These notes follow an antibody Fv, one heavy-chain and one light-chain variable domain, as it is edited against a DUF3291 domain-containing protein from Actinomycetes. Every structure and every effect on binding here is a computational call, based on how a structure prediction model scored the interface; nothing is measured.

Target: MPGPVDPLDGPVVVSVTELLADHRRDLPGVVLKGLRMRMGWYAMPGAVGLWLWSLPAKGIGGSISVWASEDDLQRFVGLPHHVDIMKRYGTRSTVRSTKWCADKFEPNLVIERARIWITGRPT

Starting design, heavy chain then light chain: VH: EVQLVESGGGLVQPGGSLRLSCAASGFNINIYAIHWVRQAPGKGLEWVASINTLFGKTYYADSVKGRFTISADTSKNTAYLQMNSLRAEDTAVYYCARGPLLTSITSGELAYWGQGTLVTVSS VL: DIQMTQSPSSLSASVGDRVTITCRASQSISDDLAWYQQKPGKAPKLLIYSFDSLQSGVPSRFSGSRSGTDFTLTISSLQPEDFATYYCQQIYDRRTTFGQGTKVEIK

Computed backbone of the complex, before any changes:
């Protein structure tokens, strides 16, 4: 879903976050927290795009977020709601993330790289 | 304005103890992981320890486990490395560095480094 | 622990040369690799994160690529300020590890 920033030109920072719940029953709570965060997305400074995703059979959920700058990403990471999610589930899960920069926002390329990272765990 | 300043290095005898400090400014250490990385003279980089202050989780390299303790005082925005039972092979420049919170509590790219503090363990 | 093996250990090159440094992980580490430059007496400087993303302020002559567990740092046209030691770091595991380093020297 698009954020308040027009993504026409300029570089972006993409962040992919994955949470592997120790117990699958924790995944619905993570999803609900993600949906609550999505409700505030349209007012988030520097936000360009957001996708929420899950692999329920594996107990994995997460997000793909796109930002106009690194500073905007770091502001988001420090938000109380995001910190609260990390506090609640961080000791009962494995959290992994990646980020990269791109010269321009191209949703199809963002999704493709994110999908490769999410599913391209070593086989 | 992100800065990390190490202090507390010096000369110490084998079996001795020393406490290093990493004073952070321009960010709040309660939402970022802090790492200690050392470099023996003429040698490569070796990760030593990490702390995620949000979860209170700590991690150590096998070479220092049981002898070194990483901690943080969030009210002083400072991380510490308590080094006990020092050995000659612990002689190194010790750097503190900030990792991104979005990565797991044990890893992440280190964009911000201190200047380093020299620890010499003289036998 | 995941071992990171850099090659070569050192190389000699001239200004303008294309330089390639390789880092191989002992197991899959996904995209989770960073590259650092270090000059004598200085802290390491982050060049590349997530195997191919250029850190802000790093010249475009630096690039990174991946083939399976082999990661490559390329300097397309070596400059005088690029003579330094380069390290890779896996950031996949809780117990992060560095490669042994590659020293790039004047030929």
């Amino acid at each position: 879903m698009p954020g308040p920033v027009d993504p026409l030109d300029g570089p972006v920072v993409v962040s992919v976050t994955e949470l592997l719940a120790d117990h699958r029953r924790d995944l619905p709570g993570v999803v609900l927290k993600g949906l609550r965060m999505r409700m505030g997305w349209y007012a988030m400074p520097g936000a360009v795009g957001l996708w929420l995703w899950s692999l329920p059979a594996k107990g994995i959920g997460g997000s793909i977020s796109v930002w106009a700058s690194e500073d905007d990403l770091q502001r988001f990471v420090g938000l109380p709601h995001h910190v609260d999610i990390m506090k609640r589930y961080g000791t009962r899960s494995t959290v992994r993330s990646t980020k990269w920069c791109a010269d321009k926002f191209e949703p199809n390329l963002v999704i493709e790289r994110a999908r490769i990272w999410i599913t391209g765990r070593p086989t | 304005e992100v800065q990390l300043v190490e202090s507390g290095g010096g000369l110490v005898q084998p079996g001795g103890s020393l406490r290093l400090s990493c004073a952070a400014s321009g960010f709040n250490i309660n939402i970022y992981a802090i790492h200690w990385v050392r470099q023996a003279p003429g040698k490569g980089l070796e990760w030593v320890a990490s702390i995620n202050t949000l979860f209170g989780k700590t991690y150590y390299a096998d070479s220092v486990k049981g002898r070194f303790t990483i901690s943080a005082d969030t009210s002083k925005n400072t991380a510490y490395l308590q080094m006990n039972s020092l050995r000659a092979e612990d002689t190194a420049v010790y750097y503190c560095a900030r990792g991104p919170l979005l990565t797991s509590i044990t890893s992440g790219e280190l964009a911000y480094w201190g200047q380093g503090t020299l620890v010499t363990v003289s036998s | 622990d995941i071992q990171m093996t850099q090659s070569p250990s050192s190389l000699s090159a001239s200004v303008g040369d294309r330089v390639t440094i390789t880092c191989r992980a002992s197991q899959s580490i996904s995209d989770d690799l960073a590259w650092y430059q270090q000059k004598p007496g200085k802290a390491p400087k982050l060049l590349i994160y997530s195997f191919d993303s250029l850190q802000s302020g790093v010249p475009s002559r630096f690039s990174g690529s991946r083939s399976g567990t082999d990661f490559t740092l390329t300097i397309s046209s070596l400059q005088p300020e690029d003579f330094a030691t380069y390290y890779c770091q896996q950031i996949y595991d809780r117990r992060t590890t560095f490669g042994q380093g590659t020293k790039v020297e004047i030929k």

Residues are numbered sequentially along each chain, not by an antibody scheme. The starting design has no confident predicted pose, so we cannot say which of its residues touch the target. It is the first incumbent, meaning the best design so far. Each variant is made from the incumbent and compared with it.

## Variant 1: light-chain p.Ser53Leu

This edit swaps a small polar serine in CDR-L2 for a larger, greasy leucine. With no confident pose, the contacts of Ser53 are unknown.

The light-chain p.Ser53Leu variant of the binder is predicted to lose affinity, and the incumbent stays. Leu53 has no confident pose either, so the contacts cannot explain the result.

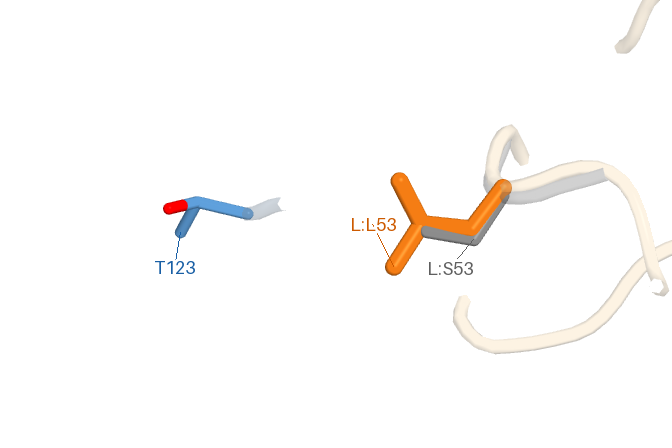
Close-up of light-chain p.Ser53Leu, with the old binder laid onto the new pose: old side chain gray, new one orange, target residue Thr123 blue. Only one of the repeated predictions is pictured each time, with dashes for its possible hydrogen bonds; only those that persist from model to model count as bonds in the text.

## Variant 2: heavy-chain p.Leu102Phe

Position 102 lies in CDR-H3, the loop that is often central to antibody recognition. The edit exchanges one hydrophobic side chain for a larger, aromatic one. What Leu102 touches is again unknown.

Introduce heavy-chain p.Leu102Phe and what you get is a large predicted improvement in binding. This variant becomes the incumbent. The pose is now readable: Phe102 packs against the target's Val77, His82, Val83 and Met86. A likely reason is that the broad aromatic ring suits this mostly hydrophobic patch.

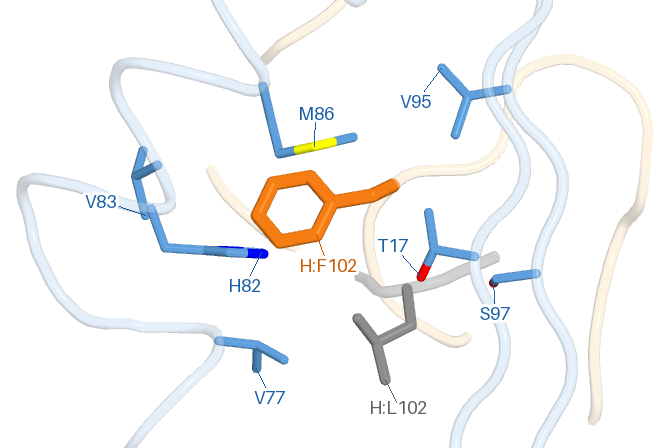
Close-up of heavy-chain p.Leu102Phe, with target residues including Val77, His82, Val83 and Met86.

## Variant 3: heavy-chain p.Thr106Trp

Thr106, also in CDR-H3, makes only slight contact with the target's Arg96 and Ser97. The edit puts the largest natural side chain in its place.

Under heavy-chain p.Thr106Trp, the predicted affinity of this binder moves sharply downward, and the incumbent stays. The confident pose is lost, so no new contacts can be read. Perhaps tryptophan is simply too bulky here.

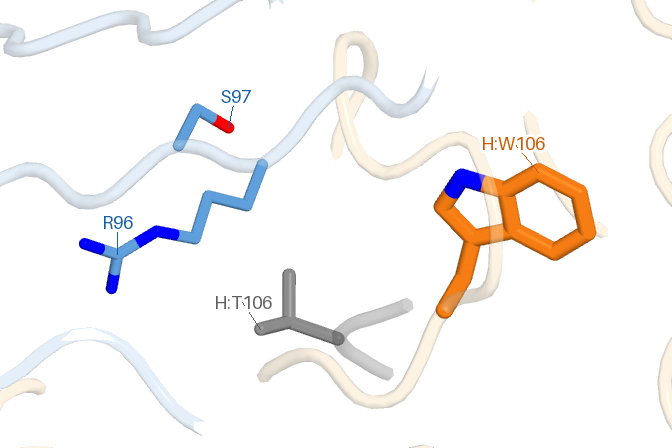
Close-up of heavy-chain p.Thr106Trp, with target residues Arg96 and Ser97.

## Variant 4: heavy-chain p.Ser104Leu

Ser104 in CDR-H3 is bound twice to the target's Val95: once backbone to backbone, and once from its side chain to the Val95 backbone. The edit replaces its hydroxyl group with a hydrocarbon side chain.

Per the model, heavy-chain p.Ser104Leu probably lowers affinity for the target, and the incumbent stays. Leu104 keeps only a slight contact with Val95. Elsewhere on the heavy chain, Ile31 lets go of Val83 and Phe55 of Val95, while Tyr32 gains packing on Gln74 and Phe102 a backbone hydrogen bond to Ser97. The likely cost is the lost hydrogen bonding, since leucine's side chain can form none.

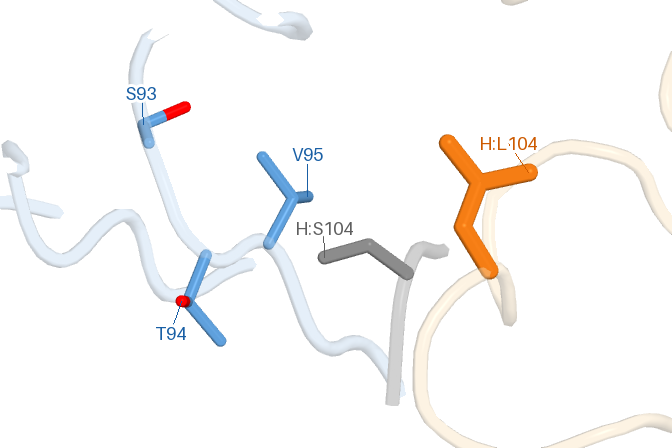
Close-up of heavy-chain p.Ser104Leu, with target residues Ser93, Thr94 and Val95.

## Variant 5: heavy-chain p.Arg98His and p.Ser104Tyr

Two CDR-H3 edits come together. Arg98 has no steady contact with the target; Ser104 makes the two hydrogen bonds to Val95 described above.

Bearing the heavy-chain p.Arg98His and p.Ser104Tyr substitutions, the binder is predicted to bind the target less strongly, and the incumbent stays. His98 still touches nothing steadily. Tyr104 packs on Met86 and Val95, but both hydrogen bonds disappear, as does the packing of heavy-chain Leu101 on Val77. Tyrosine's bulk may disturb the close pairing with Val95, though the two edits cannot be separated.

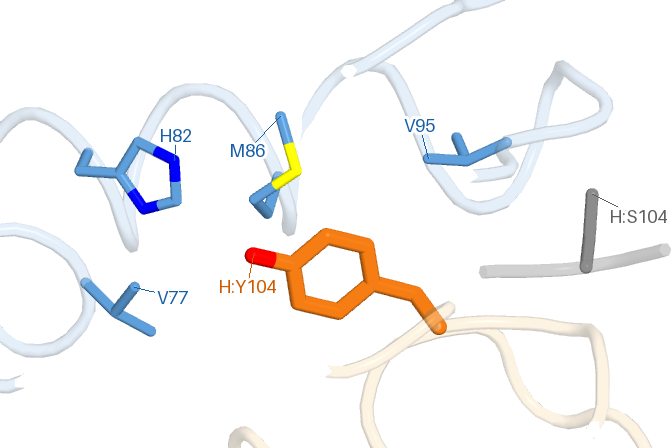
Close-up of heavy-chain p.Ser104Tyr, with the old binder laid onto the new pose and target residues Val77, His82, Met86 and Val95.

## Variant 6: heavy-chain p.Phe102Ser and light-chain p.Ser53Arg

One edit removes the ring that packs on Val77, His82, Val83 and Met86. The other changes light-chain Ser53, which in the incumbent packs on the target's Trp100 and hydrogen-bonds through its side chain to the backbone of Cys101.

Flag on heavy-chain p.Phe102Ser with light-chain p.Ser53Arg: possible affinity loss, and a large one. The incumbent stays. Neither new residue has a confident pose. Serine is too small and polar to replace the ring's packing, which may explain much of the loss, but the arginine could contribute too.

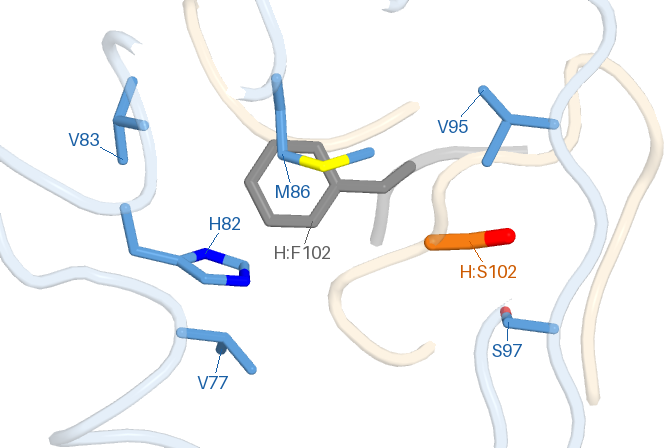
Close-up of heavy-chain p.Phe102Ser, with the variant laid onto the earlier design's pose and target residues including Val77, His82, Val83 and Met86.

## Variant 7: light-chain p.Asp31Gln

Asp31 in CDR-L1 forms a salt bridge with the target's Arg113. The edit gives up the negative charge for a longer, neutral amide.

The light-chain p.Asp31Gln variant of the binder is predicted to gain affinity, and it becomes the incumbent. Gln31 hydrogen-bonds to both the side chain and the backbone of Arg113 and packs against it. On the heavy chain, Leu54 now packs on Val83, and the Lys57 side chain hydrogen-bonds to the backbone of Ser93. Plausibly, the longer side chain's fuller contact outweighs the lost charge pairing.

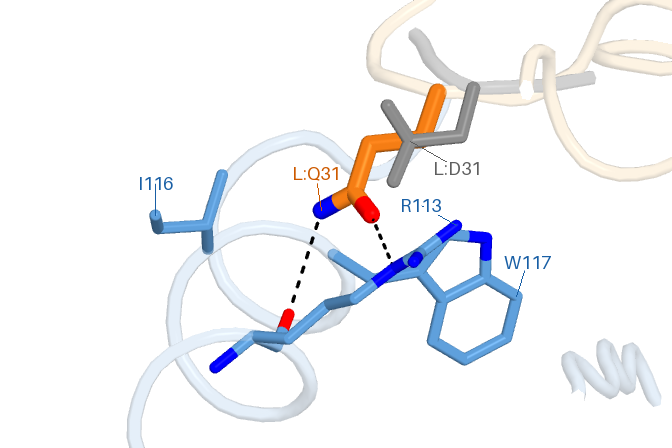
Close-up of light-chain p.Asp31Gln, with target residues Arg113, Ile116 and Trp117.

## Variant 8: heavy-chain p.Ile105Arg and p.Ala111Ser

Ile105 in CDR-H3 packs on the target's Thr94, Arg96 and Pro122 and pairs backbone to backbone with Val95. Ala111, in the same loop, has no steady contact.

Introduce heavy-chain p.Ile105Arg and p.Ala111Ser and what you get is a predicted decline in binding. The incumbent stays. Arg105 keeps the backbone bond and the packing on Thr94 and Arg96 but loses Pro122; Ser111 still makes no steady contact. Heavy-chain Ile31, Phe55 and Lys57 also lose contacts, despite small gains elsewhere. Placing a positive charge beside the target's Arg96 may be unfavorable, though the edits are not tested apart.

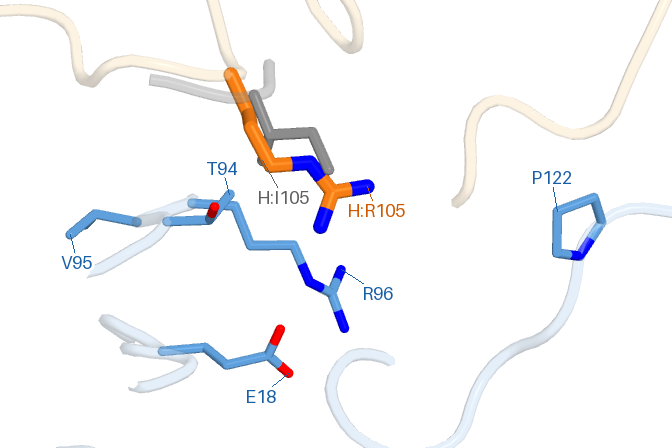
Close-up of heavy-chain p.Ile105Arg, with target residues including Thr94, Val95, Arg96 and Pro122.

## Variant 9: light-chain p.Ser30Tyr

Ser30 in CDR-L1 lies at the edge of the contact, lightly touching the target's Ile116, Trp117 and Gly120. The edit adds a large aromatic ring.

Under light-chain p.Ser30Tyr, the predicted affinity of this binder moves downward, and the incumbent stays. Tyr30 does pack on Gly120, and light-chain Gln31 and Ser53 gain contacts with Thr98 and Cys101. The one listed loss is heavy-chain Leu54 on Val83. These contacts do not clearly explain the decline.

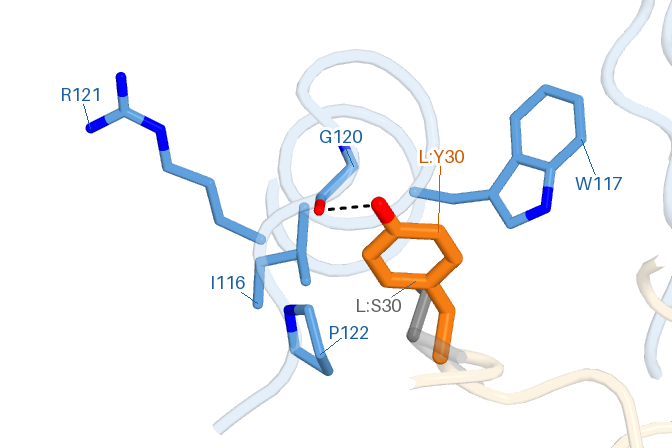
Close-up of light-chain p.Ser30Tyr, with target residues including Ile116, Trp117 and Gly120.

## Variant 10: light-chain p.Ser50Asn

Ser50 in CDR-L2 is a hydrogen-bonding hub. Its side chain bonds to the target's Thr98 and to the backbone of Lys99, and its own backbone bonds to Arg113. The edit keeps the polarity but adds size.

Per the model, light-chain p.Ser50Asn probably lowers affinity for the target, and by a lot. The incumbent stays. Asn50 keeps all three hydrogen bonds, yet heavy-chain Leu54, Lys57 and Ile105 lose contacts with Val83, Ser93 and Thr94. The extra bulk may shift the binder slightly, but that is a tentative reading.

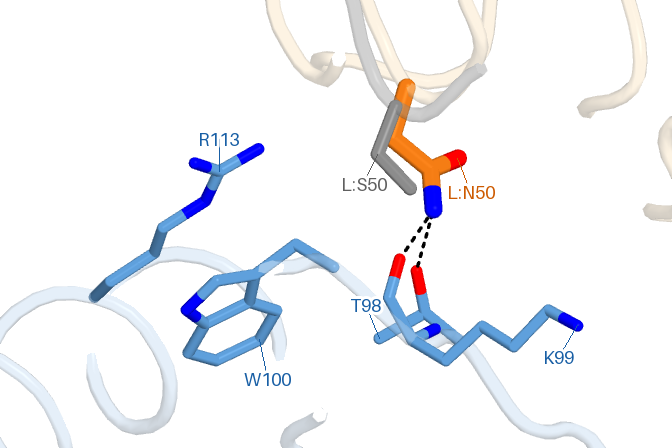
Close-up of light-chain p.Ser50Asn, with target residues Thr98, Lys99, Trp100 and Arg113.

## Variant 11: heavy-chain p.Phe55Asp

Phe55 in CDR-H2 packs on the target's Met86, Gly90 and Val95. The edit puts a small, negatively charged side chain there.

Bearing the heavy-chain p.Phe55Asp substitution, the binder is predicted to bind the target less strongly, and the incumbent stays. Asp55 only grazes Gly90. Heavy-chain Leu54 also loses Val83, and light-chain Tyr92 loses its hydrogen bond to the backbone of Arg121. Aspartate probably cannot replace the ring's hydrophobic packing.

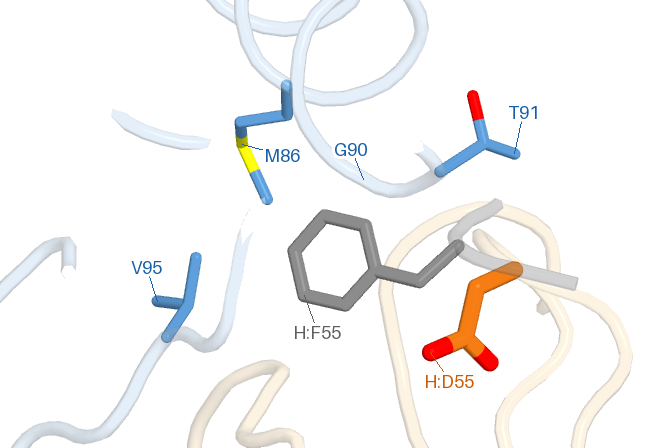
Close-up of heavy-chain p.Phe55Asp, with target residues Met86, Gly90, Thr91 and Val95.

## Variant 12: heavy-chain p.Leu101Phe and light-chain p.Ser50Thr

Leu101 in CDR-H3 packs on the target's Val77. Light-chain Ser50 is the hub from variant 10, here given threonine, which keeps the hydroxyl and adds one methyl group.

Flag on heavy-chain p.Leu101Phe with light-chain p.Ser50Thr: possible no-op for affinity. The incumbent stays. Phe101 packs on Leu73 as well as Val77, while Thr50 keeps its bonds to Lys99 and Arg113 but loses the one to Thr98. A small gain and a small loss may cancel, but the pair cannot show this.

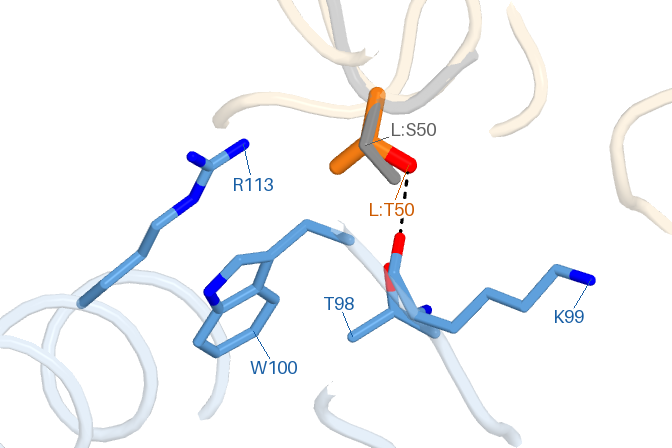
Close-up of light-chain p.Ser50Thr, with target residues Thr98, Lys99, Trp100 and Arg113.

## Variant 13: light-chain p.Phe51Ser

Phe51 in CDR-L2 makes only slight contact with the target's Arg113. The edit removes its ring.

The light-chain p.Phe51Ser variant of the binder is predicted to keep its affinity, and the incumbent stays. Ser51 touches Arg113 just as lightly. Light-chain Ser53 gains packing on Cys101, while Gln31 loses a hydrogen bond to Arg113 and Tyr49 its packing on Trp100. With so little contact at stake, the ring probably matters little.

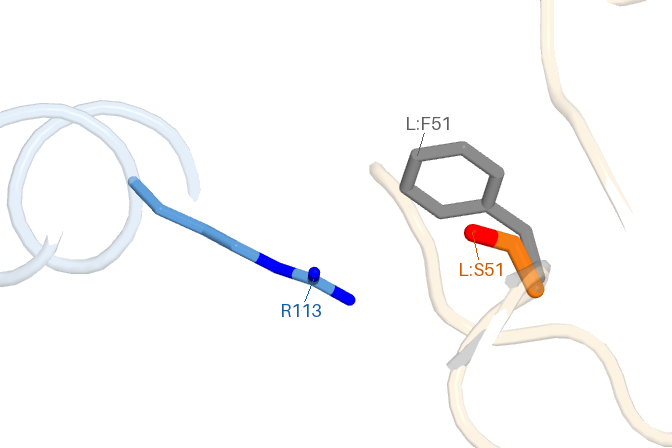
Close-up of light-chain p.Phe51Ser, with target residue Arg113.

## Variant 14: light-chain p.Leu54Phe

Leu54 of the light chain, also in CDR-L2, grazes the target's Cys101. The edit offers a larger aromatic side chain.

Introduce light-chain p.Leu54Phe and what you get is no predicted shift in binding. The incumbent stays. Phe54 has no steady contact, and the light chain's other changes are mixed: Gln31 gains Thr98, Ser53 gains Cys101, and Tyr49 loses Trp100. The position is probably too peripheral for added size to help.

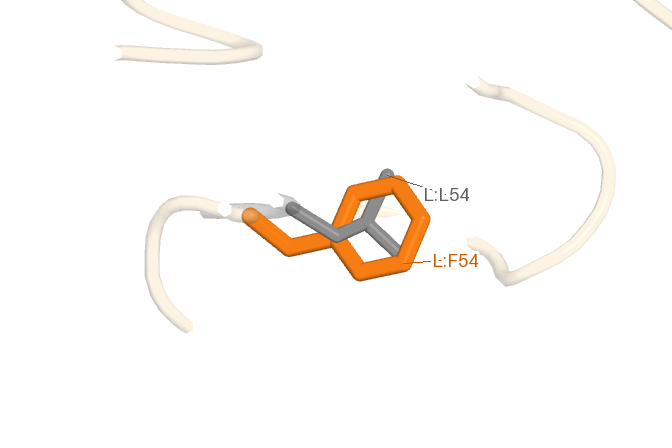
Close-up of light-chain p.Leu54Phe, with no target residue close enough to be drawn.

## Variant 15: heavy-chain p.Ser104Glu and light-chain p.Arg95Pro

Ser104 still makes its two hydrogen bonds to Val95. Light-chain Arg95, in CDR-L3, has no steady contact with the target.

Under heavy-chain p.Ser104Glu and light-chain p.Arg95Pro, the predicted affinity of this binder moves upward, and the variant becomes the incumbent. Glu104 keeps both hydrogen bonds and adds packing on Thr94 and Val95; Pro95 still touches nothing steadily. Heavy-chain Lys57 gains a bond to the backbone of Gly90, and light-chain Gln31 gains contacts with Thr98 and Trp100, while Tyr49 loses Trp100. Glutamate's longer, still polar side chain may explain the gain, but the proline's share is unknown.

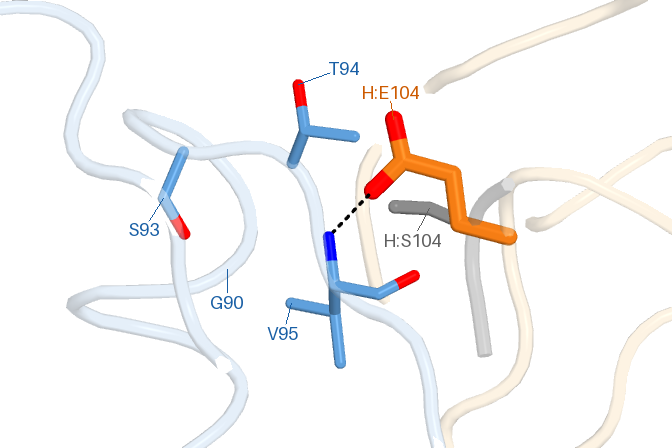
Close-up of heavy-chain p.Ser104Glu, with target residues Gly90, Ser93, Thr94 and Val95.

## The final design

Variant 15 is the overall best, predicted to bind far more strongly than the starting design. It carries heavy-chain p.Leu102Phe and p.Ser104Glu with light-chain p.Asp31Gln and p.Arg95Pro.

Final design, heavy chain then light chain: VH: EVQLVESGGGLVQPGGSLRLSCAASGFNINIYAIHWVRQAPGKGLEWVASINTLFGKTYYADSVKGRFTISADTSKNTAYLQMNSLRAEDTAVYYCARGPLFTEITSGELAYWGQGTLVTVSS VL: DIQMTQSPSSLSASVGDRVTITCRASQSISQDLAWYQQKPGKAPKLLIYSFDSLQSGVPSRFSGSRSGTDFTLTISSLQPEDFATYYCQQIYDRPTTFGQGTKVEIK

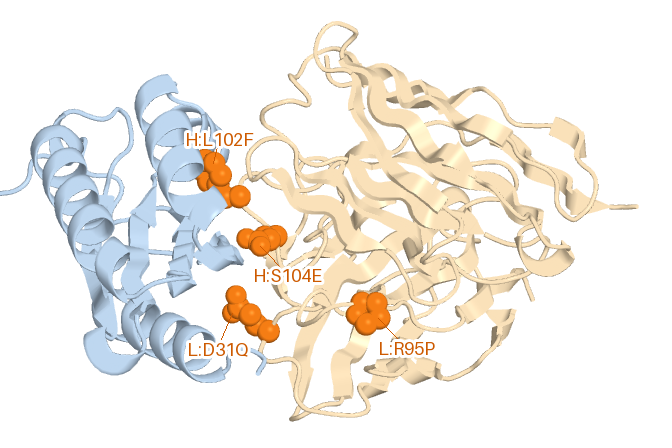
The whole final complex, with the target pale blue, the binder pale orange, and the side chains that differ from the start shown as orange spheres.

## What this target wants from a binder

The predictions favor a heavy chain that fills the hydrophobic patch around Val77, Val83 and Met86. Phenylalanine at 102 has the clearest support, as it beats leucine in a single edit. An aromatic at 55 is favored over aspartate, and a hydrophobic residue at 101 fits Val77.

Beside the patch, heavy-chain 104 wants a polar side chain that preserves the hydrogen bonds to Val95. Leucine loses them and fares worse; tyrosine and glutamate point the same way, though each is tested alongside another edit. Isoleucine looks better than arginine at 105, with the same caveat, and 106 disfavors tryptophan.

On the light chain, position 31 favors glutamine over aspartate against Arg113. Position 50 wants a small hydroxyl side chain: asparagine is costly, while threonine, tested in a pair, appears tolerated. Serine remains the best choice seen at 30 and 53, while 51 and 54 seem tolerant.

What to avoid, then, is bulk at tight polar positions, charge in place of hydrophobic packing, and any edit that breaks the pairing with Val95.